# Substitutions in a nanobody against a DUF2384 protein

The target is a DUF2384 domain-containing protein from Cytophagales.

Target sequence: MVLEARKGVPATTAFEVAEAFQLQANELEAIYELSTKTLRNYSQEKKPLSPASSEKTLKIIALYNLGVEVFGEAAAFLRWLDKPAHGLDGEVPLKLLETTGGIDLVTEELQRIAHGDLS

Starting nanobody, numbered sequentially along the chain: QVQLVESGGGLVQAGGSLRLACIASGRTDSIAYMAWFRQAPGKEREFVAAISWFKGSTYYGESVKGRFTISRDNAKNTVYLQMNRLKPEDTAVYFCAAQESFSRRLLYRGNPAFWGQGTQVTVSS

Computed backbone of the complex, before any changes:
């Protein structure tokens, strides 16, 4: 994982994230701070994402896998992402994915939900 | 604001081929998928084929798989539908569509945000 972040994650991976999370184009653009046109150009030129965007992508992928595990299915997880969450002070978790700090907050909330289910 | 203009429809004998084109203009930078749908008289609009504008991956309805090929020309913002081994059952108005959402589920349900006017394809026996 660390070596792959240093090499750069392929730009096509951003579109895989978009499909998995069923994003609108503007949501994808907000997460990566790049237009979809720029992301397409990176993909066509086989240009990797920046190291920072690569690490964000890897964290988002891990978050997705955790969310599906916690909620049992992707549809349930995506519905939770799209609505204000009480454990996140009423923030919409999908909106928090725009920053690394927000990704960490959502991950921590998913971990709390998972541990509460075990308790 | 995406405008879609179809062309290439017409009358063809069964077993023949047609190639449809759809030119997209306007705010095309946010397109996630381009697609073709069709609607025969008295039937609901049916998904035919789609292409990912970002990866080039292609997806086909079961009734056309193996006979139809969707492709794109990125430089011209144009998508094509090559229709081979046409059957009378392929007779329909064919619509080009564009979707900004990355949800293929919404796409298959016929909910793209932008539609062309349609082009008639008639396949005679």
């Amino acid at each position: 994982m660390v070596l792959e972040a240093r090499k750069g994650v392929p730009a096509t991976t951003a579109f895989e994230v978009a499909e998995a999370f069923q994003l609108q184009a503007n949501e994808l653009e907000a997460i990566y701070e790049l237009s979809t046109k720029t992301l397409r150009n990176y993909s066509q030129e086989k240009k990797p994402l920046s190291p920072a965007s690569s690490e964000k992508t890897l964290k988002i992928i891990a978050l997705y896998n955790l969310g599906v595990e916690v909620f049992g299915e992707a549809a349930a997880f995506l519905r939770w992402l799209d609505k204000p969450a009480h454990g996140l002070d009423g923030e919409v978790p999908l909106k928090l994915l725009e920053t690394t700090g927000g990704i960490d907050l959502v991950t921590e909330e998913l971990q709390r939900i998972a541990h509460g289910d075990l308790s | 604001q995406v405008q879609l203009v179809e062309s290439g429809g017409g009358l063809v004998q069964a077993g023949g081929s047609l190639r449809l084109a759809c030119i997209a203009s306007g705010r095309t930078d946010s397109i996630a998928y381009m697609a073709w749908f069709r609607q025969a008289p008295g039937k609901e609009r049916e998904f035919v084929a789609a292409i990912s504008w970002f990866k080039g991956s292609t997806y086909y309805g079961e009734s056309v798989k193996g006979r139809f090929t969707i492709s794109r020309d990125n430089a011209k913002n144009t998508v094509y539908l090559q229709m081979n081994r046409l059957k009378p059952e392929d007779t329909a108005v064919y619509f080009c569509a564009a979707q900004e959402s990355f949800s293929r589920r919404l796409l298959y349900r016929g909910n793209p945000a932008f539609w062309g006017q349609g082009t008639q394809v008639t396949v005679s026996s």

Every structure and outcome here is a computed prediction, with nothing measured in the lab.

## 1. Y33W

Tyr33, in the binder's CDR1, hydrogen-bonds to the target's Glu19. Carrying Y33W, the complex is predicted to be far less stable than the starting design, which remains the template (the best design so far, on which each trial builds).

The variant cannot be placed reliably on the target, so its contacts are unknown. Tryptophan is bulkier and lacks the tyrosine hydroxyl, so it probably cannot reproduce the bond to Glu19.

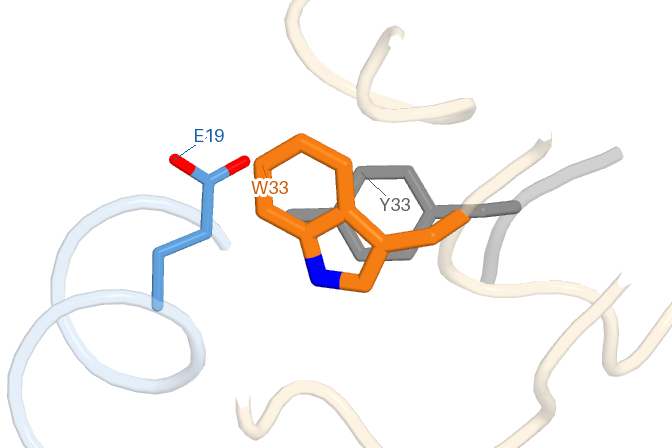
Y33W beside the target's Glu19, with the old side chain in gray, the new one in orange and the target in blue. Throughout, dashed lines are the polar contacts of just the one model drawn; a bond that most other predictions lack is treated as absent in the text.

## 2. D29N

The binder's Asp29, also in CDR1, rests against the target's Lys37 and makes a backbone hydrogen bond to its Thr36. With D29N, the modelled complex seems more loosely bound, and the substitution is dropped.

No dependable binding geometry emerges. Asparagine keeps the shape of aspartate while removing a negative charge near Lys37, but the original contact is not a salt bridge, and the cause of the loss is unclear.

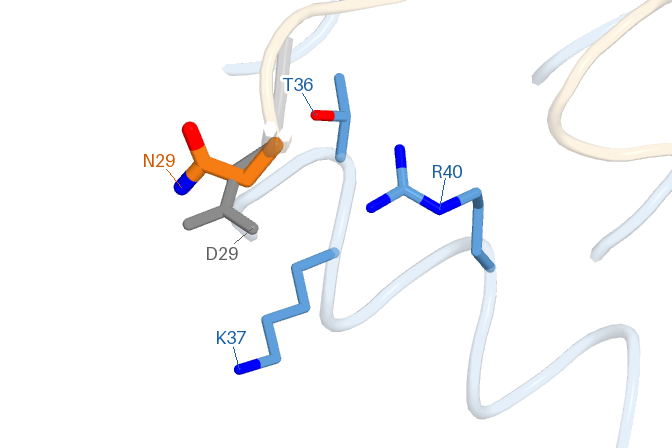
D29N, with the variant laid onto the earlier design's pose, near the target's Thr36, Lys37 and Arg40.

## 3. K55L

In CDR2, the binder's Lys55 forms a salt bridge with the target's Glu19. In the prediction, K55L renders the binder stickier toward the target, and this variant becomes the template.

Leu55 lies against Phe15, Glu16 and Glu19 on a target helix. Covering an aromatic ring and the carbon stretches of two glutamates is plausibly worth more than the salt bridge, since charge pairs at a protein surface must compete with water.

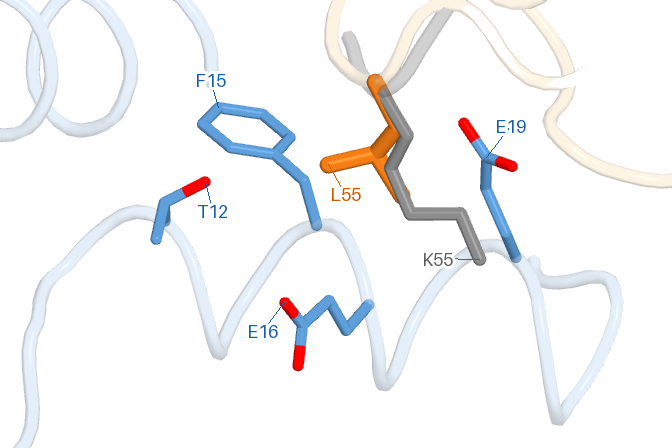
K55L, with the old binder laid onto the new pose, beside the target's Thr12, Phe15, Glu16 and Glu19.

## 4. F54D

The neighboring binder residue, Phe54, sits against the target's Phe15 and Arg40. Carrying F54D, the computed complex appears much more stable than the template, so F54D is kept alongside K55L.

Asp54 still touches both residues and adds a salt bridge with Arg40. The binder's Ile31 also gains a backbone hydrogen bond to that arginine. A likely reading is that the carboxylate pairs with Arg40 and holds it where CDR1 can engage it too.

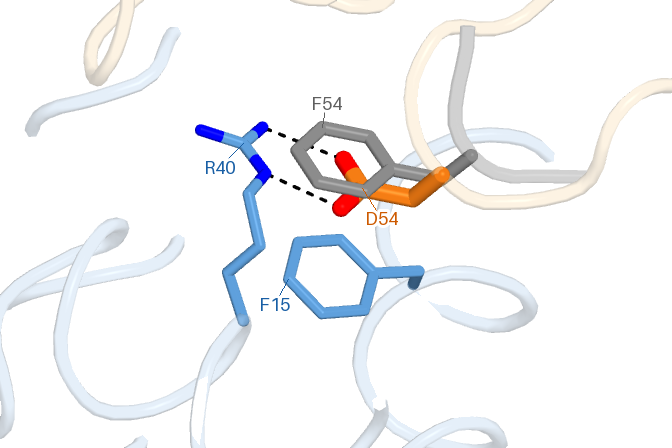
F54D with the target's Phe15 and Arg40.

## 5. Y33R

In the current template, the binder's Tyr33 both hydrogen-bonds to the target's Glu19 and leans against it. With Y33R, the complex is predicted to be far more loosely bound, and tyrosine stays.

Arginine could in principle pair with glutamate, but no trustworthy pose results. Since tryptophan also fares badly, the site seems to need tyrosine's particular combination of a compact ring and a well-placed hydroxyl.

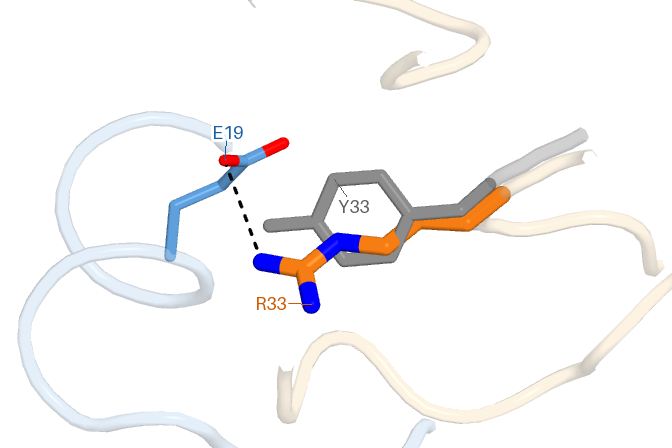
Y33R next to the target's Glu19.

## 6. S103Q

Ser103, in the binder's CDR3, touches Gln22 in a target loop and hydrogen-bonds to it. S103Q leaves the binder's predicted stickiness about where it was, and the template keeps serine.

Gln103 only grazes the target's Gln22, Leu23 and Gln24. Nearby in the binder, Arg105 gains a hydrogen bond to Gln22 while Ser101 loses one to Gln24, so the changes may roughly cancel.

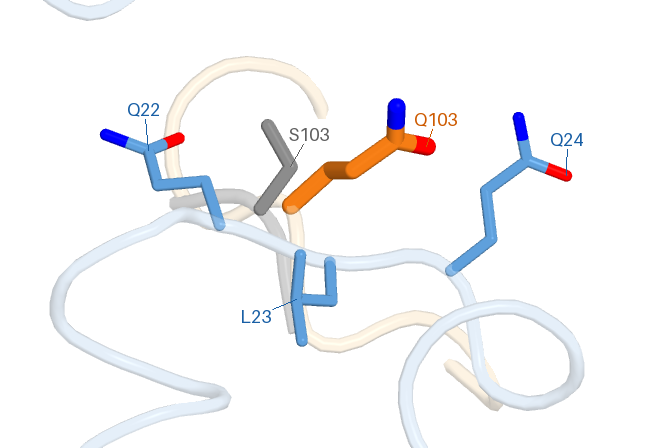
S103Q alongside the target's Gln22, Leu23 and Gln24.

## 7. F102M

The binder's Phe102, in CDR3, nestles among the target's Phe15, Ala18, Glu19, Leu23 and Leu28, and its backbone hydrogen-bonds to that of Leu23. Carrying F102M, the modelled complex appears far less stable, and the template is unchanged.

The variant has no convincing placement on the target. Methionine is hydrophobic, but its thin, flexible chain probably cannot fill this largely nonpolar pocket as a rigid ring does.

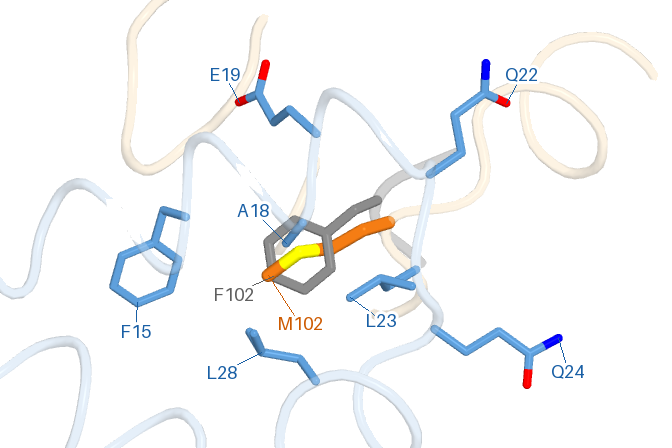
F102M among target residues including Phe15, Ala18, Glu19, Leu23 and Leu28.

## 8. L106P

Farther along CDR3, the binder's Leu106 makes only glancing contact with the target's Gln24. With L106P, the computed complex seems much more loosely bound, so leucine is retained.

Pro106 has no consistent contact with the target, and the binder's Arg104 loses its backbone hydrogen bond to the target's Gln22. Proline restricts the backbone and removes an amide hydrogen, so it may distort the loop. A residue that hardly meets the target can still matter by positioning its neighbors.

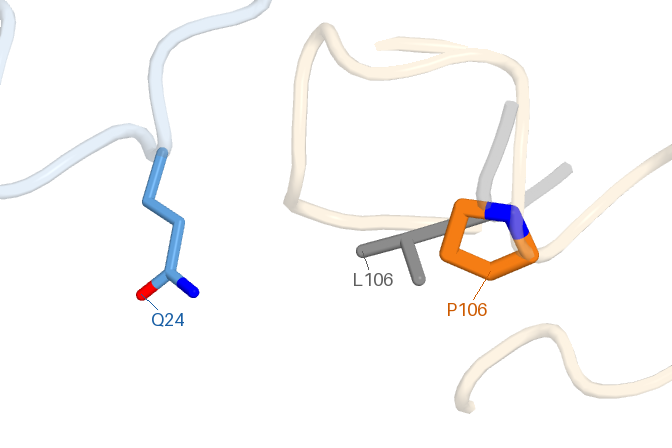
L106P near the target's Gln24.

## 9. R104E

The binder's Arg104, in CDR3, forms a salt bridge with the target's Glu19 and hydrogen-bonds to that residue's backbone, while its own backbone bonds to the target's Gln22. R104E is predicted to make the binder less sticky and is not carried forward.

Glu104 keeps no lasting hold on the target, although the binder's Arg105 now settles against Gln22. The charge reversal probably turns attraction to Glu19 into repulsion, which the new contact does not offset.

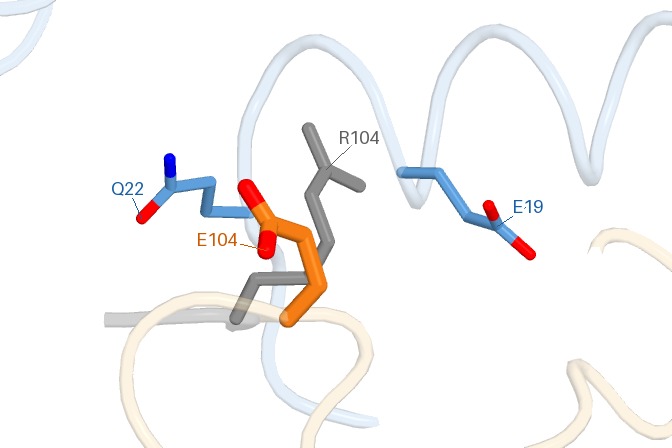
R104E with the target's Glu19 and Gln22.

## 10. F102L

This trial puts leucine in place of the binder's Phe102, whose target partners remain Phe15, Ala18, Glu19, Leu23 and Leu28. Carrying F102L, the complex is expected to be far less stable, and phenylalanine stays.

The pose is too uncertain to give contacts. Leucine is shorter than phenylalanine and has no flat face. Together with the methionine result, this suggests that hydrophobicity alone does not satisfy the pocket.

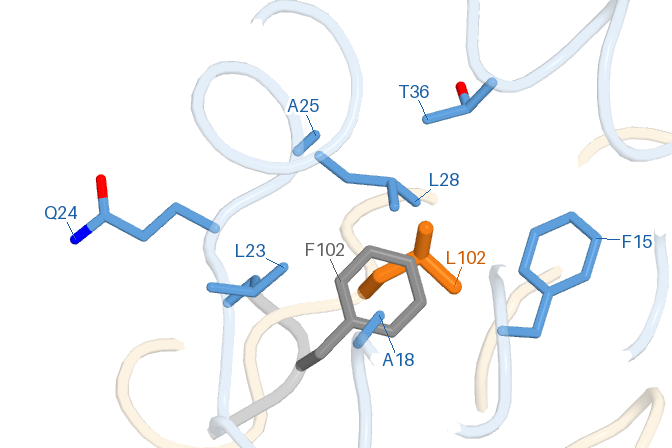
F102L among target residues including Phe15, Ala18, Leu23 and Leu28.

## 11. D29Y

In CDR1, the binder's Asp29 now makes just a backbone hydrogen bond to the target's Arg40. With D29Y, the modelled complex seems more tightly bound, and the substitution joins F54D and K55L in the template.

Tyr29 keeps that bond and also lies against the target's Lys37. An aromatic ring suits the long carbon chain of lysine, so the added packing is the likely benefit. A negative charge is evidently not required here, and the small asparagine tried on the earlier template had no comparable surface to offer.

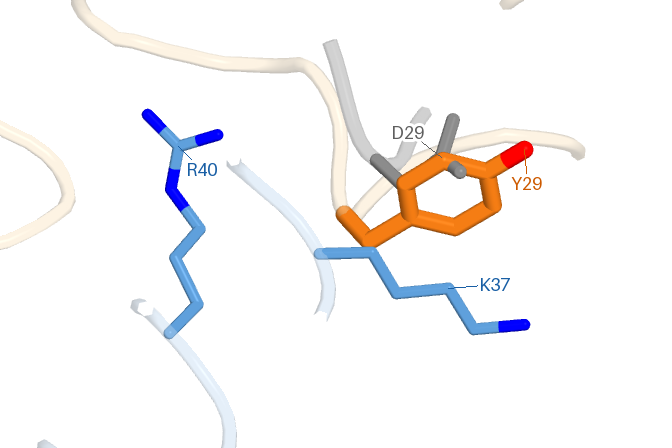
D29Y beside the target's Lys37 and Arg40.

## 12. F102I

In the updated template, the binder's Phe102 occupies the same pocket and keeps its backbone bond to the target's Leu23. By prediction, F102I renders the binder far less sticky, so it is discarded.

Again, no reliable pose is found. Isoleucine branches close to the backbone, so it may crowd the mouth of the pocket while leaving the ring's space empty.

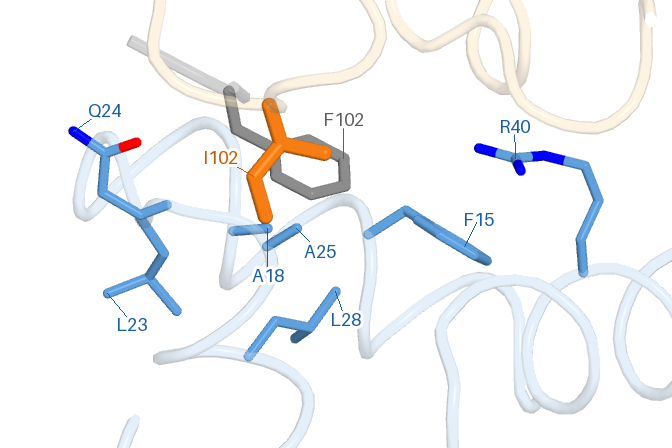
F102I with target residues including Phe15, Ala18, Leu23 and Leu28.

## 13. D54E

The binder's Asp54 touches the target's Phe15 and Arg40 and forms a salt bridge with the latter, but also sits near the like charge of the target's Glu19. Carrying D54E, the computed complex appears about as stable as the template, which keeps aspartate.

Glu54 retains the salt bridge and the Phe15 contact, avoids Glu19 and hydrogen-bonds to the target's Ser43, but gives up the packing against Arg40. The similar showing of both acids suggests that the charge pair matters more than side-chain length.

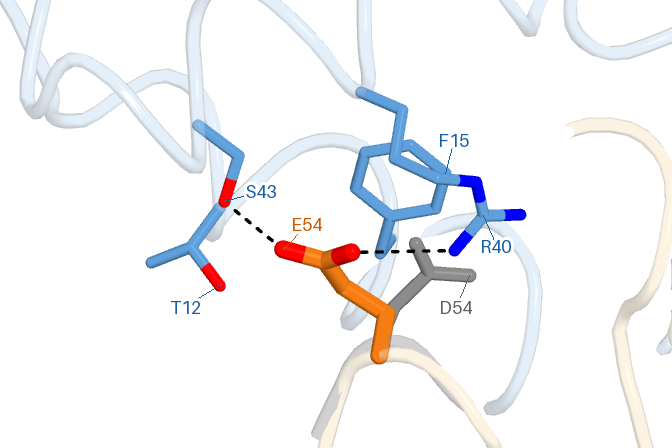
D54E near the target's Thr12, Phe15, Arg40 and Ser43.

## 14. S103Y

In this template, the binder's Ser103 simply rests against the target's Gln22. With S103Y, the complex is predicted to be much more loosely bound, and serine stays.

Tyr103 still touches Gln22, as the binder's Phe102 now does too, but the binder's Arg105 loses its backbone hydrogen bond to that residue. A bulky ring may shift CDR3 in a way that flexible glutamine does not, though these small contact changes hardly explain so large a loss.

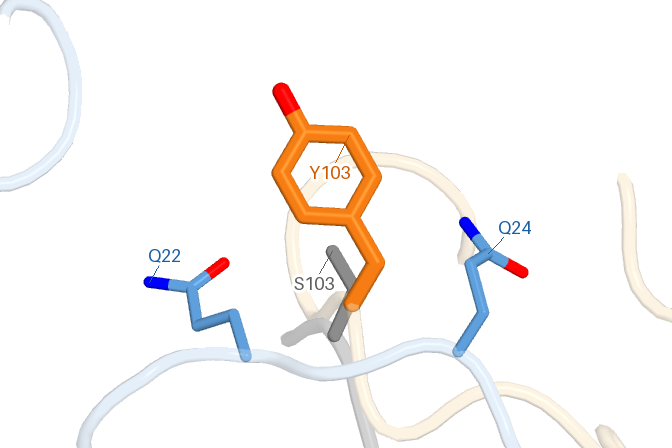
S103Y beside the target's Gln22 and Gln24.

## 15. F102L with Tyr29 present

Leucine again replaces the binder's Phe102, this time in the template containing D29Y, where Phe102 still meets the target's Phe15, Ala18, Glu19, Leu23 and Leu28. As modelled, F102L makes the binder far less sticky, and the template stands.

As in trial 10, the variant lacks a credible pose. The improvement in CDR1 apparently cannot compensate for losing the ring in CDR3.

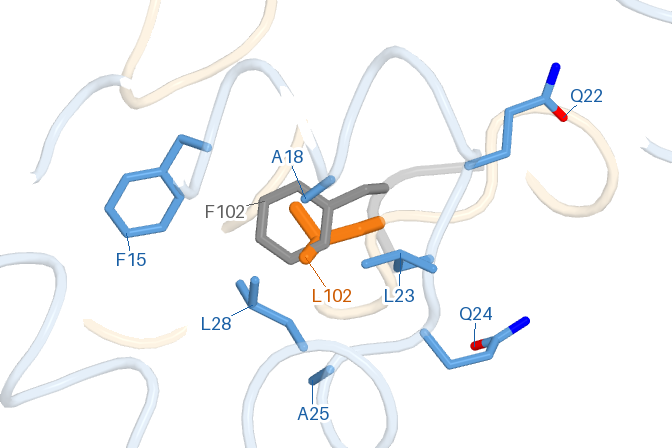
F102L amid target residues including Phe15, Ala18, Gln22, Leu23 and Leu28.

## What the target wants from a binder

The best design overall carries D29Y, F54D and K55L. It is predicted to bind far better than the starting nanobody, with a confidently modelled interface.

Final sequence: QVQLVESGGGLVQAGGSLRLACIASGRTYSIAYMAWFRQAPGKEREFVAAISWDLGSTYYGESVKGRFTISRDNAKNTVYLQMNRLKPEDTAVYFCAAQESFSRRLLYRGNPAFWGQGTQVTVSS

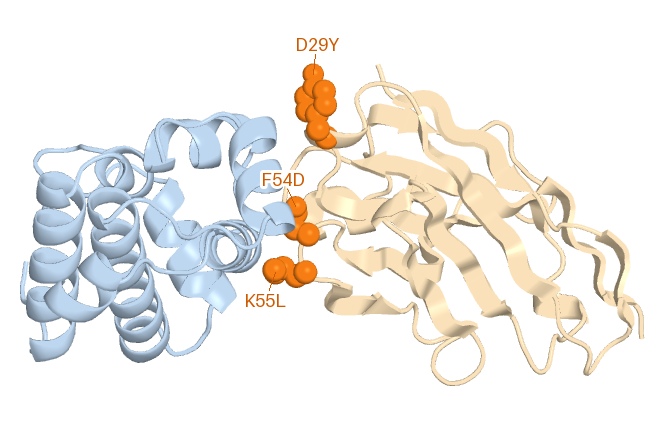
The whole final complex, with the target in pale blue, the binder in pale orange and the side chains changed by D29Y, F54D and K55L as orange spheres.

The predictions favor keeping two aromatic anchors on the binder: Phe102 in the pocket formed by the target's Phe15, Ala18, Glu19, Leu23 and Leu28, and Tyr33 hydrogen-bonded to Glu19. Around them, they favor an acid at binder position 54 to pair with the target's Arg40, leucine at 55 to cover the target helix near Phe15, and tyrosine at 29 against the target's Lys37. In CDR3, Arg104 suits the target's Glu19 and Gln22, and position 103 accepts serine or glutamine.

The same predictions argue against replacing the binder's Phe102 with methionine, leucine or isoleucine, or its Tyr33 with tryptophan or arginine. They also disfavor asparagine at 29, tyrosine at 103, glutamate at 104 and proline at 106.